# Side-chain changes in an antibody Fv against a Nautiliaceae DUF309 protein

Target, a DUF309 domain-containing protein from Nautiliaceae: MNEFEKYKQYIINGQYFEAHEVLEEVWQELRKTDDEIQWAYKGLINAAVAMELKKRKRKEEVYKMVWGNFEKYRKFYELSEEIKKTAEFAEKYKPF

Starting Fv: VH: EVQLVESGGGLVQPGGSLRLSCVASGFRFRFGRMNWVRQAPGKGLEWLSYINSDGNKIYYADSVKGRFTISRDNAKNSMYLQMNSLRAEDTAVYYCVREQLIPVGDGSYNILKSWGQGTLVTVSS VL: DIVMTQSPLSLPVTPGEPASISCRSSQSLIKNGYNYLDWYLQKPGQSPQLLIYLASTRFSGVPDRFSGSGSGTDFTLKISRVEAEDVGVYYCMQNYGNPTFGQGTRLEIK

Here is the predicted structure of the unmutated complex.
């Protein structure tokens, strides 16, 4: 089961912190490179963080701001159908 | 550092076939959108084919449609060009090329960013 | 296919002097408010490298002596002061549909 399947499964289970962690592990290596796929990972990570912040009952303005980073990187989700579908899945869990 | 290494070029008779390979490193190949571009000796560049990261969107230039087949194996970080029914005018250096997405305003733009060194195909009697 | 026509095809230049290369497309390259026209340089013995994209935007690391202009069907690449390292073949490429290149302009030092 790859990192995007794990990410979606964790989100289904309400384990948003774990969802961000599974992509964070890959992103840490990607950020050392010029590969633009790193921004797609960062966007999906921010979606999960926004979900977690709402779960922890943080102010709406805080998790709206973090979700804004998911939106900022939306143009990179077209780099693969797998990522595009993962972003569409995450959109269903928008925390506001 | 992105590296693209083509292989499989050589001398072939008209009507023959060749299979070119491109091995990639320095990026997540399974998310890379890839192209073949050729350059006949002393001539300009000609785009030939495109394949998206998943292998389910493929385009060809009219000059090669029906004769050439692009494919990829993401587990091997490799892209291929199967060339059939070769003609003298297919004589060229063949380049493996990776696209890069650049944000532009609210959208995006794709450039031919990373090029291999090319492999020579000579079609001659 | 969109036909790209470059002129001149050969361009000898004295170092320090300006150079200008013309590119014309068989149809408008305007899409979503942008001109889908890129410029590439192929130096001797090297693979092509991007200089300008979307008609006028310099790619990262490209010296500011290179500039692109034009719109619709007529485009120009200018080099304000040619240096020895600028030698090579310059290609315009339309990215409006499946890419097509101009014939190339060979820039040489006199």
């Amino acid at each position: 089961m790859n990192e995007f399947e794990k990410y979606k499964q964790y989100i289904i289970n309400g384990q948003y912190f774990e969802a961000h962690e599974v992509l964070e592990e890959v992103w840490q290596e990607l950020r050392k490179t010029d590969d633009e796929i790193q921004w797609a990972y960062k966007g999906l990570i921010n979606a999960a963080v926004a979900m977690e912040l709402k779960k922890r009952k943080r102010k709406e303005e805080v998790y709206k701001m973090v979700w804004g980073n998911f939106e900022k990187y939306r143009k990179f989700y077209e780099l693969s159908e797998e990522i595009k579908k993962t972003a569409e899945f995450a959109e269903k869990y928008k925390p506001f | 550092e992105v590296q693209l290494v083509e292989s499989g070029g050589g001398l072939v008779q008209p009507g023959g076939s060749l299979r070119l390979s491109c091995v990639a490193s320095g990026f997540r190949f399974r998310f890379g959108r890839m192209n073949w571009v050729r350059q006949a000796p002393g001539k300009g560049l000609e785009w030939l084919s495109y394949i998206n990261s998943d292998g389910n969107k493929i385009y060809y230039a009219d000059s090669v449609k029906g004769r050439f087949t692009i494919s990829r194996d993401n587990a091997k970080n490799s892209m291929y060009l199967q060339m059939n029914s070769l003609r003298a005018e297919d004589t060229a250096v063949y380049y493996c090329v990776r696209e890069q997405l650049i944000p532009v305003g609210d959208g995006s733009y794709n450039i031919l960013k990373s090029w291999g060194q090319g492999t020579l195909v000579t079609v001659s009697s | 296919d969109i036909v790209m026509t470059q002129s001149p095809l050969s361009l000898p230049v004295t170092p320090g002097e300006p150079a200008s290369i013309s590119c014309r497309s068989s149809q408008s390259l305007i899409k979503n408010g942008y001109n889908y026209l890129d410029w590439y340089l192929q130096k001797p013995g090297q693979s092509p490298q991007l200089l300008i994209y979307l008609a006028s935007t310099r790619f990262s690391g490209v010296p500011d002596r290179f500039s692109g202009s034009g719109s619709g069907t007529d485009f120009t690449l200018k080099i304000s002061r040619v240096e020895a390292e600028d030698v090579g073949v310059y290609y315009c490429m339309q990215n409006y549909g499946n890419p097509t290149f101009g014939q190339g302009t060979r820039l040489e030092i006199k």

The target site combines an acidic stretch (D34, D35, E36), further carboxylates (E3, E81, E82) and hydrophobic residues including F4, I37, F76, L79 and I83. The starting Fv meets it through the heavy-chain CDRs. Numbering is sequential along each chain. All structures and binding outcomes come from building and scoring models, not from measurement.

## Heavy R30→A/S53→A

Heavy R30→A/S53→A is predicted to be strongly deleterious. In the starting design, heavy R30 forms salt bridges with target E3 and E82, and heavy S53 hydrogen-bonds to the target L79 backbone. Alanine offers neither charge nor hydroxyl, so either loss may explain why the mutant has no reliable binding mode.

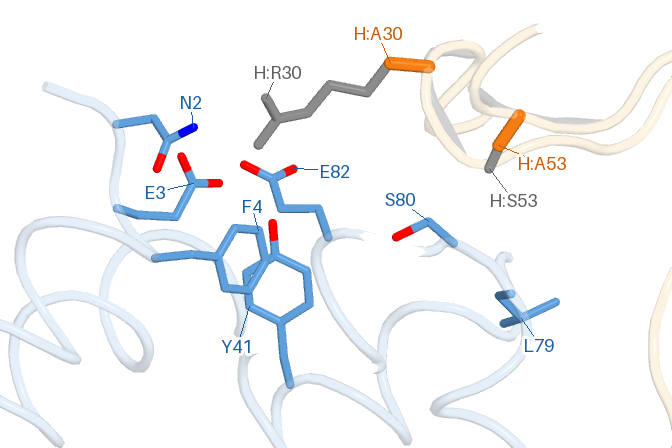
Heavy R30→A/S53→A is overlaid on the earlier pose, with old side chains gray, new ones orange and target residues, including E3, L79 and E82, blue. Each close-up shows one of several predicted models, with close polar atoms joined by dashes; some don't hold up in repeat predictions, and the text doesn't count them.

## Heavy Q100→L/G107→E

With heavy Q100→L/G107→E, predicted binding is greatly reduced, and the Fv cannot be placed with confidence. Leucine cannot reproduce the hydrogen bond from heavy Q100 to the target D34 backbone. Heavy G107 only grazes target K75, but replacing it may restrict the shape of CDR-H3.

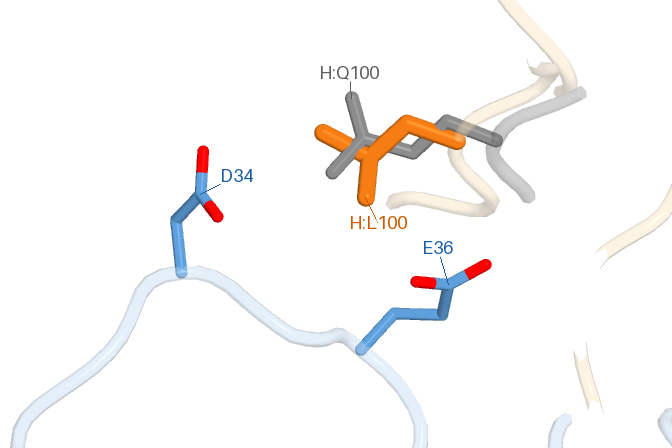
Heavy Q100→L is shown with target D34 and E36.

## Heavy F27→D/L101→G/G105→R

The heavy F27→D/L101→G/G105→R mutant is predicted to bind far more weakly, and its pose is uncertain. Heavy F27 rests against target D35, which would probably repel an aspartate. Glycine removes the heavy L101 side chain that lies against target E36, F76 and L79. Heavy G105 has only marginal contact with target K75 to lose.

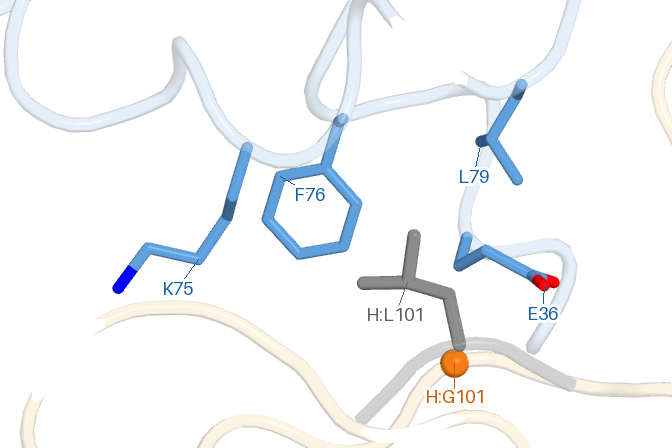
Heavy L101→G is overlaid on the earlier pose beside target E36, F76 and L79.

## Heavy R28→Y/D54→N/S108→D

Heavy R28→Y/D54→N/S108→D is far inferior by the score and yields no dependable complex. Heavy R28 pairs with target E3, hydrogen-bonds to target Y41 and lies along target L30 and I37, a combination that a rigid, neutral tyrosine is unlikely to match. The other changes may also matter, since heavy D54 bonds to the target E81 backbone and heavy S108 brushes target K75.

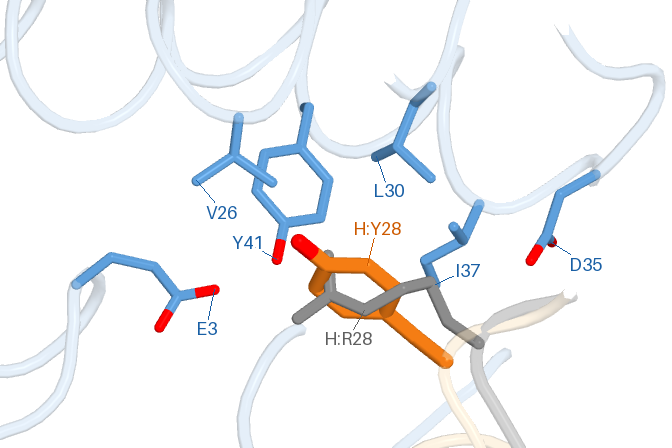
Heavy R28→Y is shown among target E3, L30, I37 and Y41.

## Heavy F31→Y/Q100→N/L101→V

Heavy F31→Y/Q100→N/L101→V is predicted to be very harmful, leaving the pose unresolved. Heavy F31 nestles among target F4, I37, S80 and I83, a mostly nonpolar setting where a hydroxyl may be costly. The shorter heavy N100 and V101 may fall short of target D34 and of target F76 and L79, respectively.

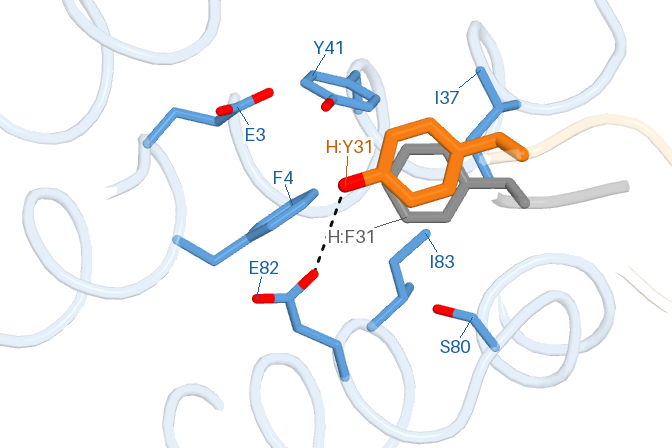
Heavy F31→Y is shown with target F4, I37, S80 and I83.

## Heavy F31→M/P103→H/S108→A

Predicted binding is sharply reduced by heavy F31→M/P103→H/S108→A, and no trustworthy pose emerges. Methionine keeps heavy position 31 hydrophobic but lacks the flat ring that may fit target F4 and I37. The mutant also replaces heavy P103, which sits against target K75 and F76, and drops the heavy S108 hydroxyl, so the cause is not isolated.

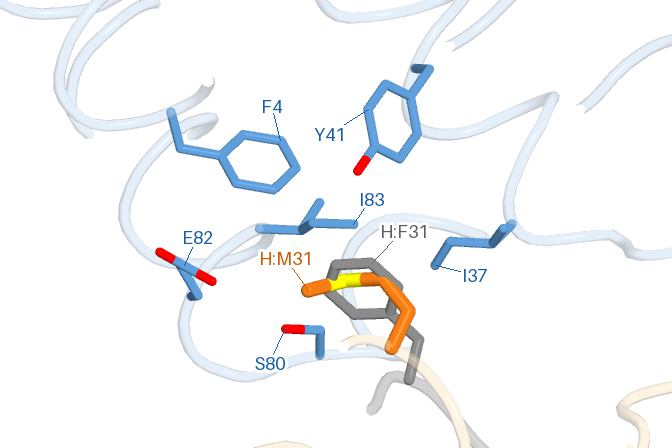
Heavy F31→M is shown with target F4, I37 and I83.

## Heavy P103→K/K113→R

Heavy P103→K/K113→R is predicted to be beneficial. Heavy K113 has no persistent target contact, whereas arginine forms a salt bridge with target D34, perhaps through its longer reach and broader charged group. This may outweigh two losses: heavy K103 merely skims target K72 instead of resting on K75 and F76, and heavy R98 gives up its bridge to target D35. The mutant replaces the starting Fv as the working design.

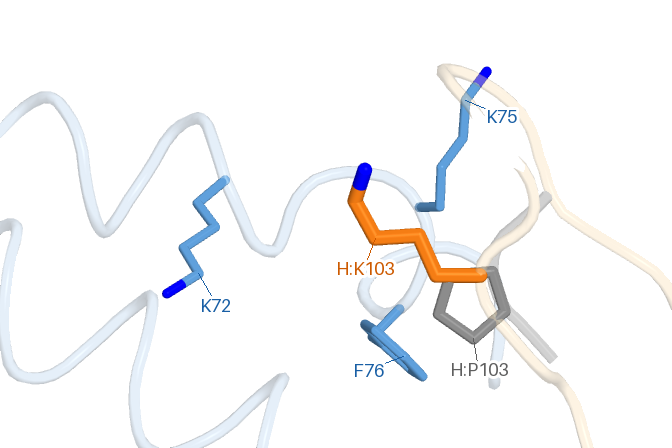
Heavy P103→K is shown with target K72, K75 and F76.

## Heavy R33→K/D54→E/E99→R

Heavy R33→K/D54→E/E99→R is predicted to bind much more weakly than the working design, with no well-defined pose. Heavy R33 pairs with target E36 and leans on target L79, while heavy D54 bonds to the target E81 backbone. Both replacements preserve charge, suggesting that geometry matters. Alternatively, reversing the charge of heavy E99, at the fringe of target E36, may disturb CDR-H3.

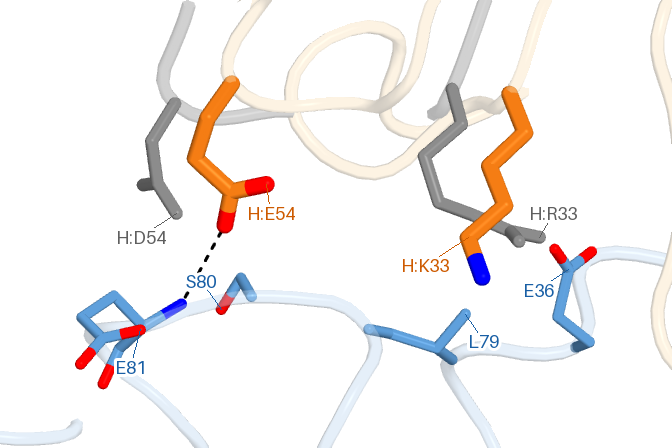
Heavy R33→K/D54→E is shown with target E36, L79 and E81.

## Heavy D54→L/R98→K/E99→D

By the score, heavy D54→L/R98→K/E99→D is markedly inferior, and its placement is unreliable. Leucine cannot keep the hydrogen bond from heavy D54 to the target E81 backbone, and lysine may pair with target E36 less well than heavy R98 does. Shortening heavy E99 affects little direct contact.

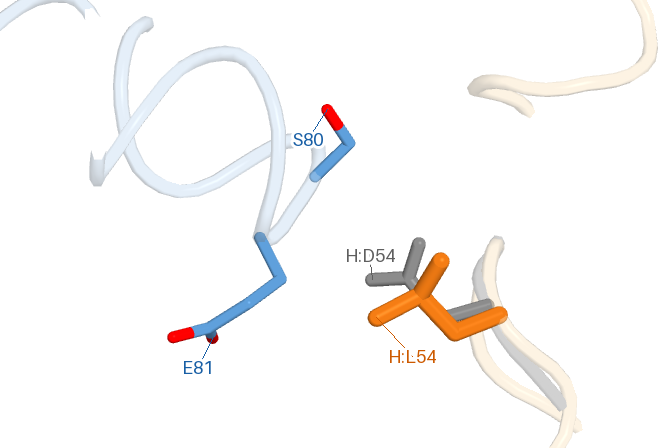
Heavy D54→L is overlaid on the earlier pose beside target S80 and E81.

## Heavy Q100→N/L101→V/G107→D

Heavy Q100→N/L101→V/G107→D is predicted to be highly deleterious and gives no convincing complex. Heavy Q100 and L101 together span target D34, E36, F76 and L79, whereas heavy G107 hardly meets target K75. The same shortened pair appears in an earlier unfavorable mutant, which suggests that reach matters, although the pair is not tested alone.

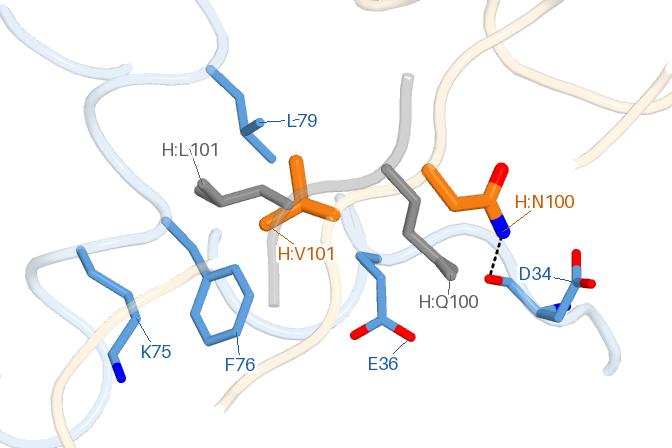
Heavy Q100→N/L101→V is shown with target D34, E36, F76 and L79.

## Light I30→V/Y36→Q

Light I30→V/Y36→Q leaves predicted binding essentially unchanged. Neither CDR-L1 position engages the target consistently before or after the change, which fits a neutral result. The changes are not kept.

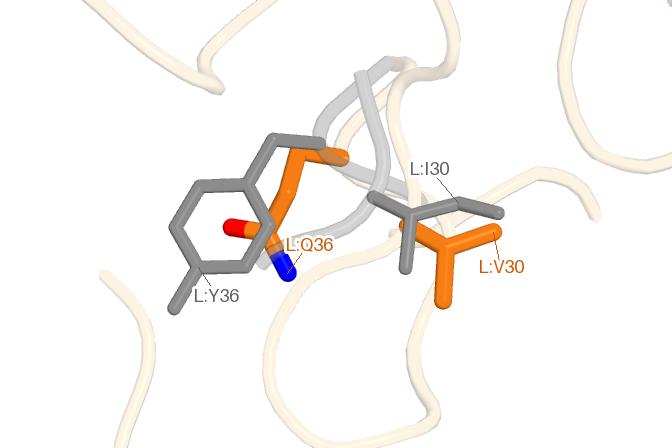
Light I30→V/Y36→Q is shown with no target residue near enough to draw.

## Heavy G32→A/E99→Q and light N98→L

Predicted binding is improved by heavy G32→A/E99→Q with light N98→L. The contacts do not explain this: heavy position 99 stays at the edge of target E36, and the other two positions make no lasting contact. Removing a negative charge near an acidic surface is one possible contribution. All three changes enter the working design.

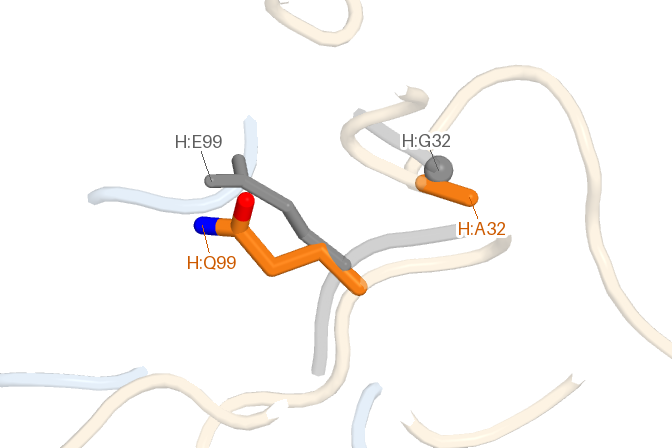
Heavy G32→A/E99→Q is shown with no target residue in drawing range.

## Heavy F27→Y/F31→Y/S108→H

Heavy F27→Y/F31→Y/S108→H is predicted to be severely harmful. Heavy Y31 gains a hydrogen bond to target E82 but loses contact with target F4, and neighboring heavy R30 loses its bridge to target E3. Heavy Y27 largely withdraws from target D35, while heavy H108 rests on target K75 as the serine does.

New packing of heavy D54 against target S80 and heavy L101 against target K75 evidently does not compensate. Both mutants carrying heavy Y31 fare badly, so its hydroxyl may suit this pocket poorly even when it finds a partner.

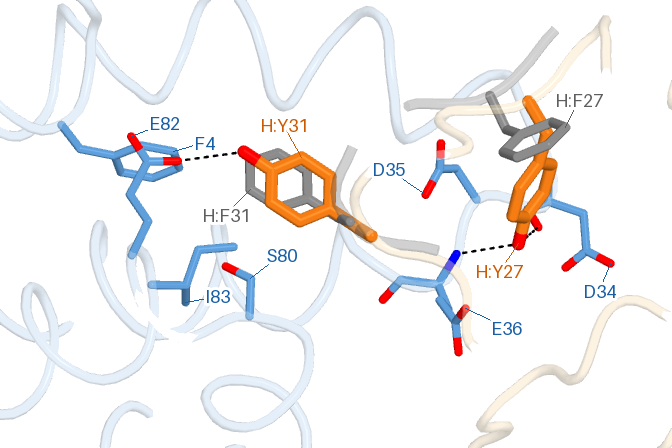
Heavy F27→Y/F31→Y is shown with target F4, D35, E82 and I83.

## Heavy S53→I/Q100→H/R113→P

The heavy S53→I/Q100→H/R113→P mutant is predicted to bind far more weakly and lacks a credible pose. Isoleucine removes the hydroxyl that bonds to the target L79 backbone. Target D34 stands to lose two partners, since proline cannot form the heavy R113 salt bridge and histidine may miss the heavy Q100 hydrogen bond.

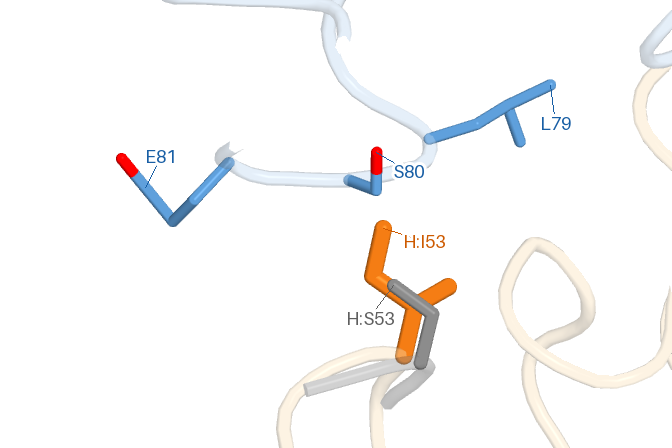
Heavy S53→I is overlaid on the earlier pose beside target L79, S80 and E81.

## Heavy S108→T/N110→D and light Y34→K

With heavy S108→T/N110→D and light Y34→K, the Fv is predicted to bind more tightly. Heavy S108 lies against target K75, whereas threonine also reaches target F76, and heavy L101 gains contact with target K75. The added methyl group plausibly extends this nonpolar packing. Heavy position 110 and light position 34 have no stable target contact in either form, but may act indirectly. All three changes are kept.

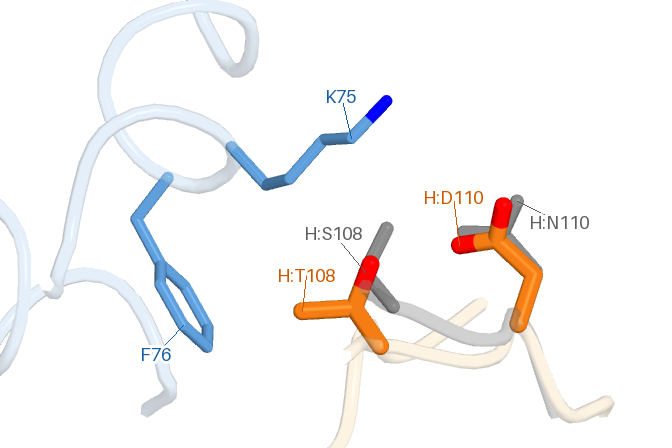
Heavy S108→T/N110→D is shown with target K75 and F76.

## The resulting design and the target's preferences

The best design overall, far superior to the start by the score, is: VH: EVQLVESGGGLVQPGGSLRLSCVASGFRFRFARMNWVRQAPGKGLEWLSYINSDGNKIYYADSVKGRFTISRDNAKNSMYLQMNSLRAEDTAVYYCVRQQLIKVGDGTYDILRSWGQGTLVTVSS VL: DIVMTQSPLSLPVTPGEPASISCRSSQSLIKNGKNYLDWYLQKPGQSPQLLIYLASTRFSGVPDRFSGSGSGTDFTLKISRVEAEDVGVYYCMQNYGLPTFGQGTRLEIK

It carries heavy G32→A/E99→Q/P103→K/S108→T/N110→D/K113→R and light Y34→K/N98→L.

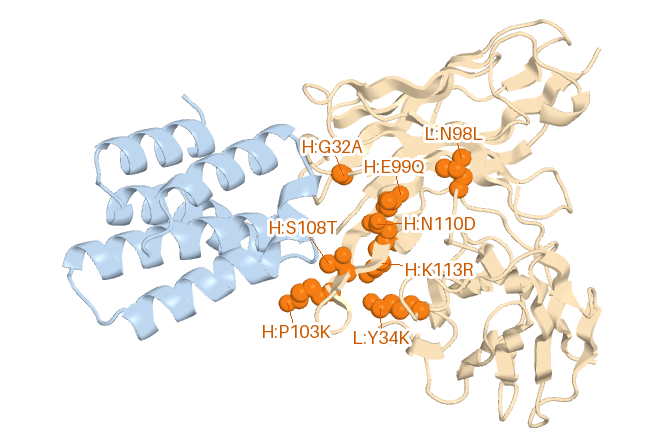
The final complex shows the target in pale blue, the Fv in pale orange and the changed side chains as orange spheres.

The predictions favor a heavy-chain interface with arginines facing the target's carboxylates: heavy R30 at target E3 and E82, heavy R98 at target D34 and E36, and heavy R113 at target D34. Heavy R28 and R33 lack their initial salt bridges in the final model but lie against target L30 and I37, and target L79, respectively. Polar side chains at heavy S53, D54 and Q100 bond to the target backbone at L79, E81 and D34.

For packing, the models favor phenylalanine at heavy positions 27 and 31, the latter among target F4, I37 and I83. Heavy L101 and T108 cover target K75 and F76, and heavy K103 ends up against target W39 and F76.

Because every mutant combines changes, these individual preferences remain inferences. The predictions argue against stripping the interface arginines, shortening heavy Q100 and L101, adding a hydroxyl to heavy F31, or making the backbone-binding side chains hydrophobic.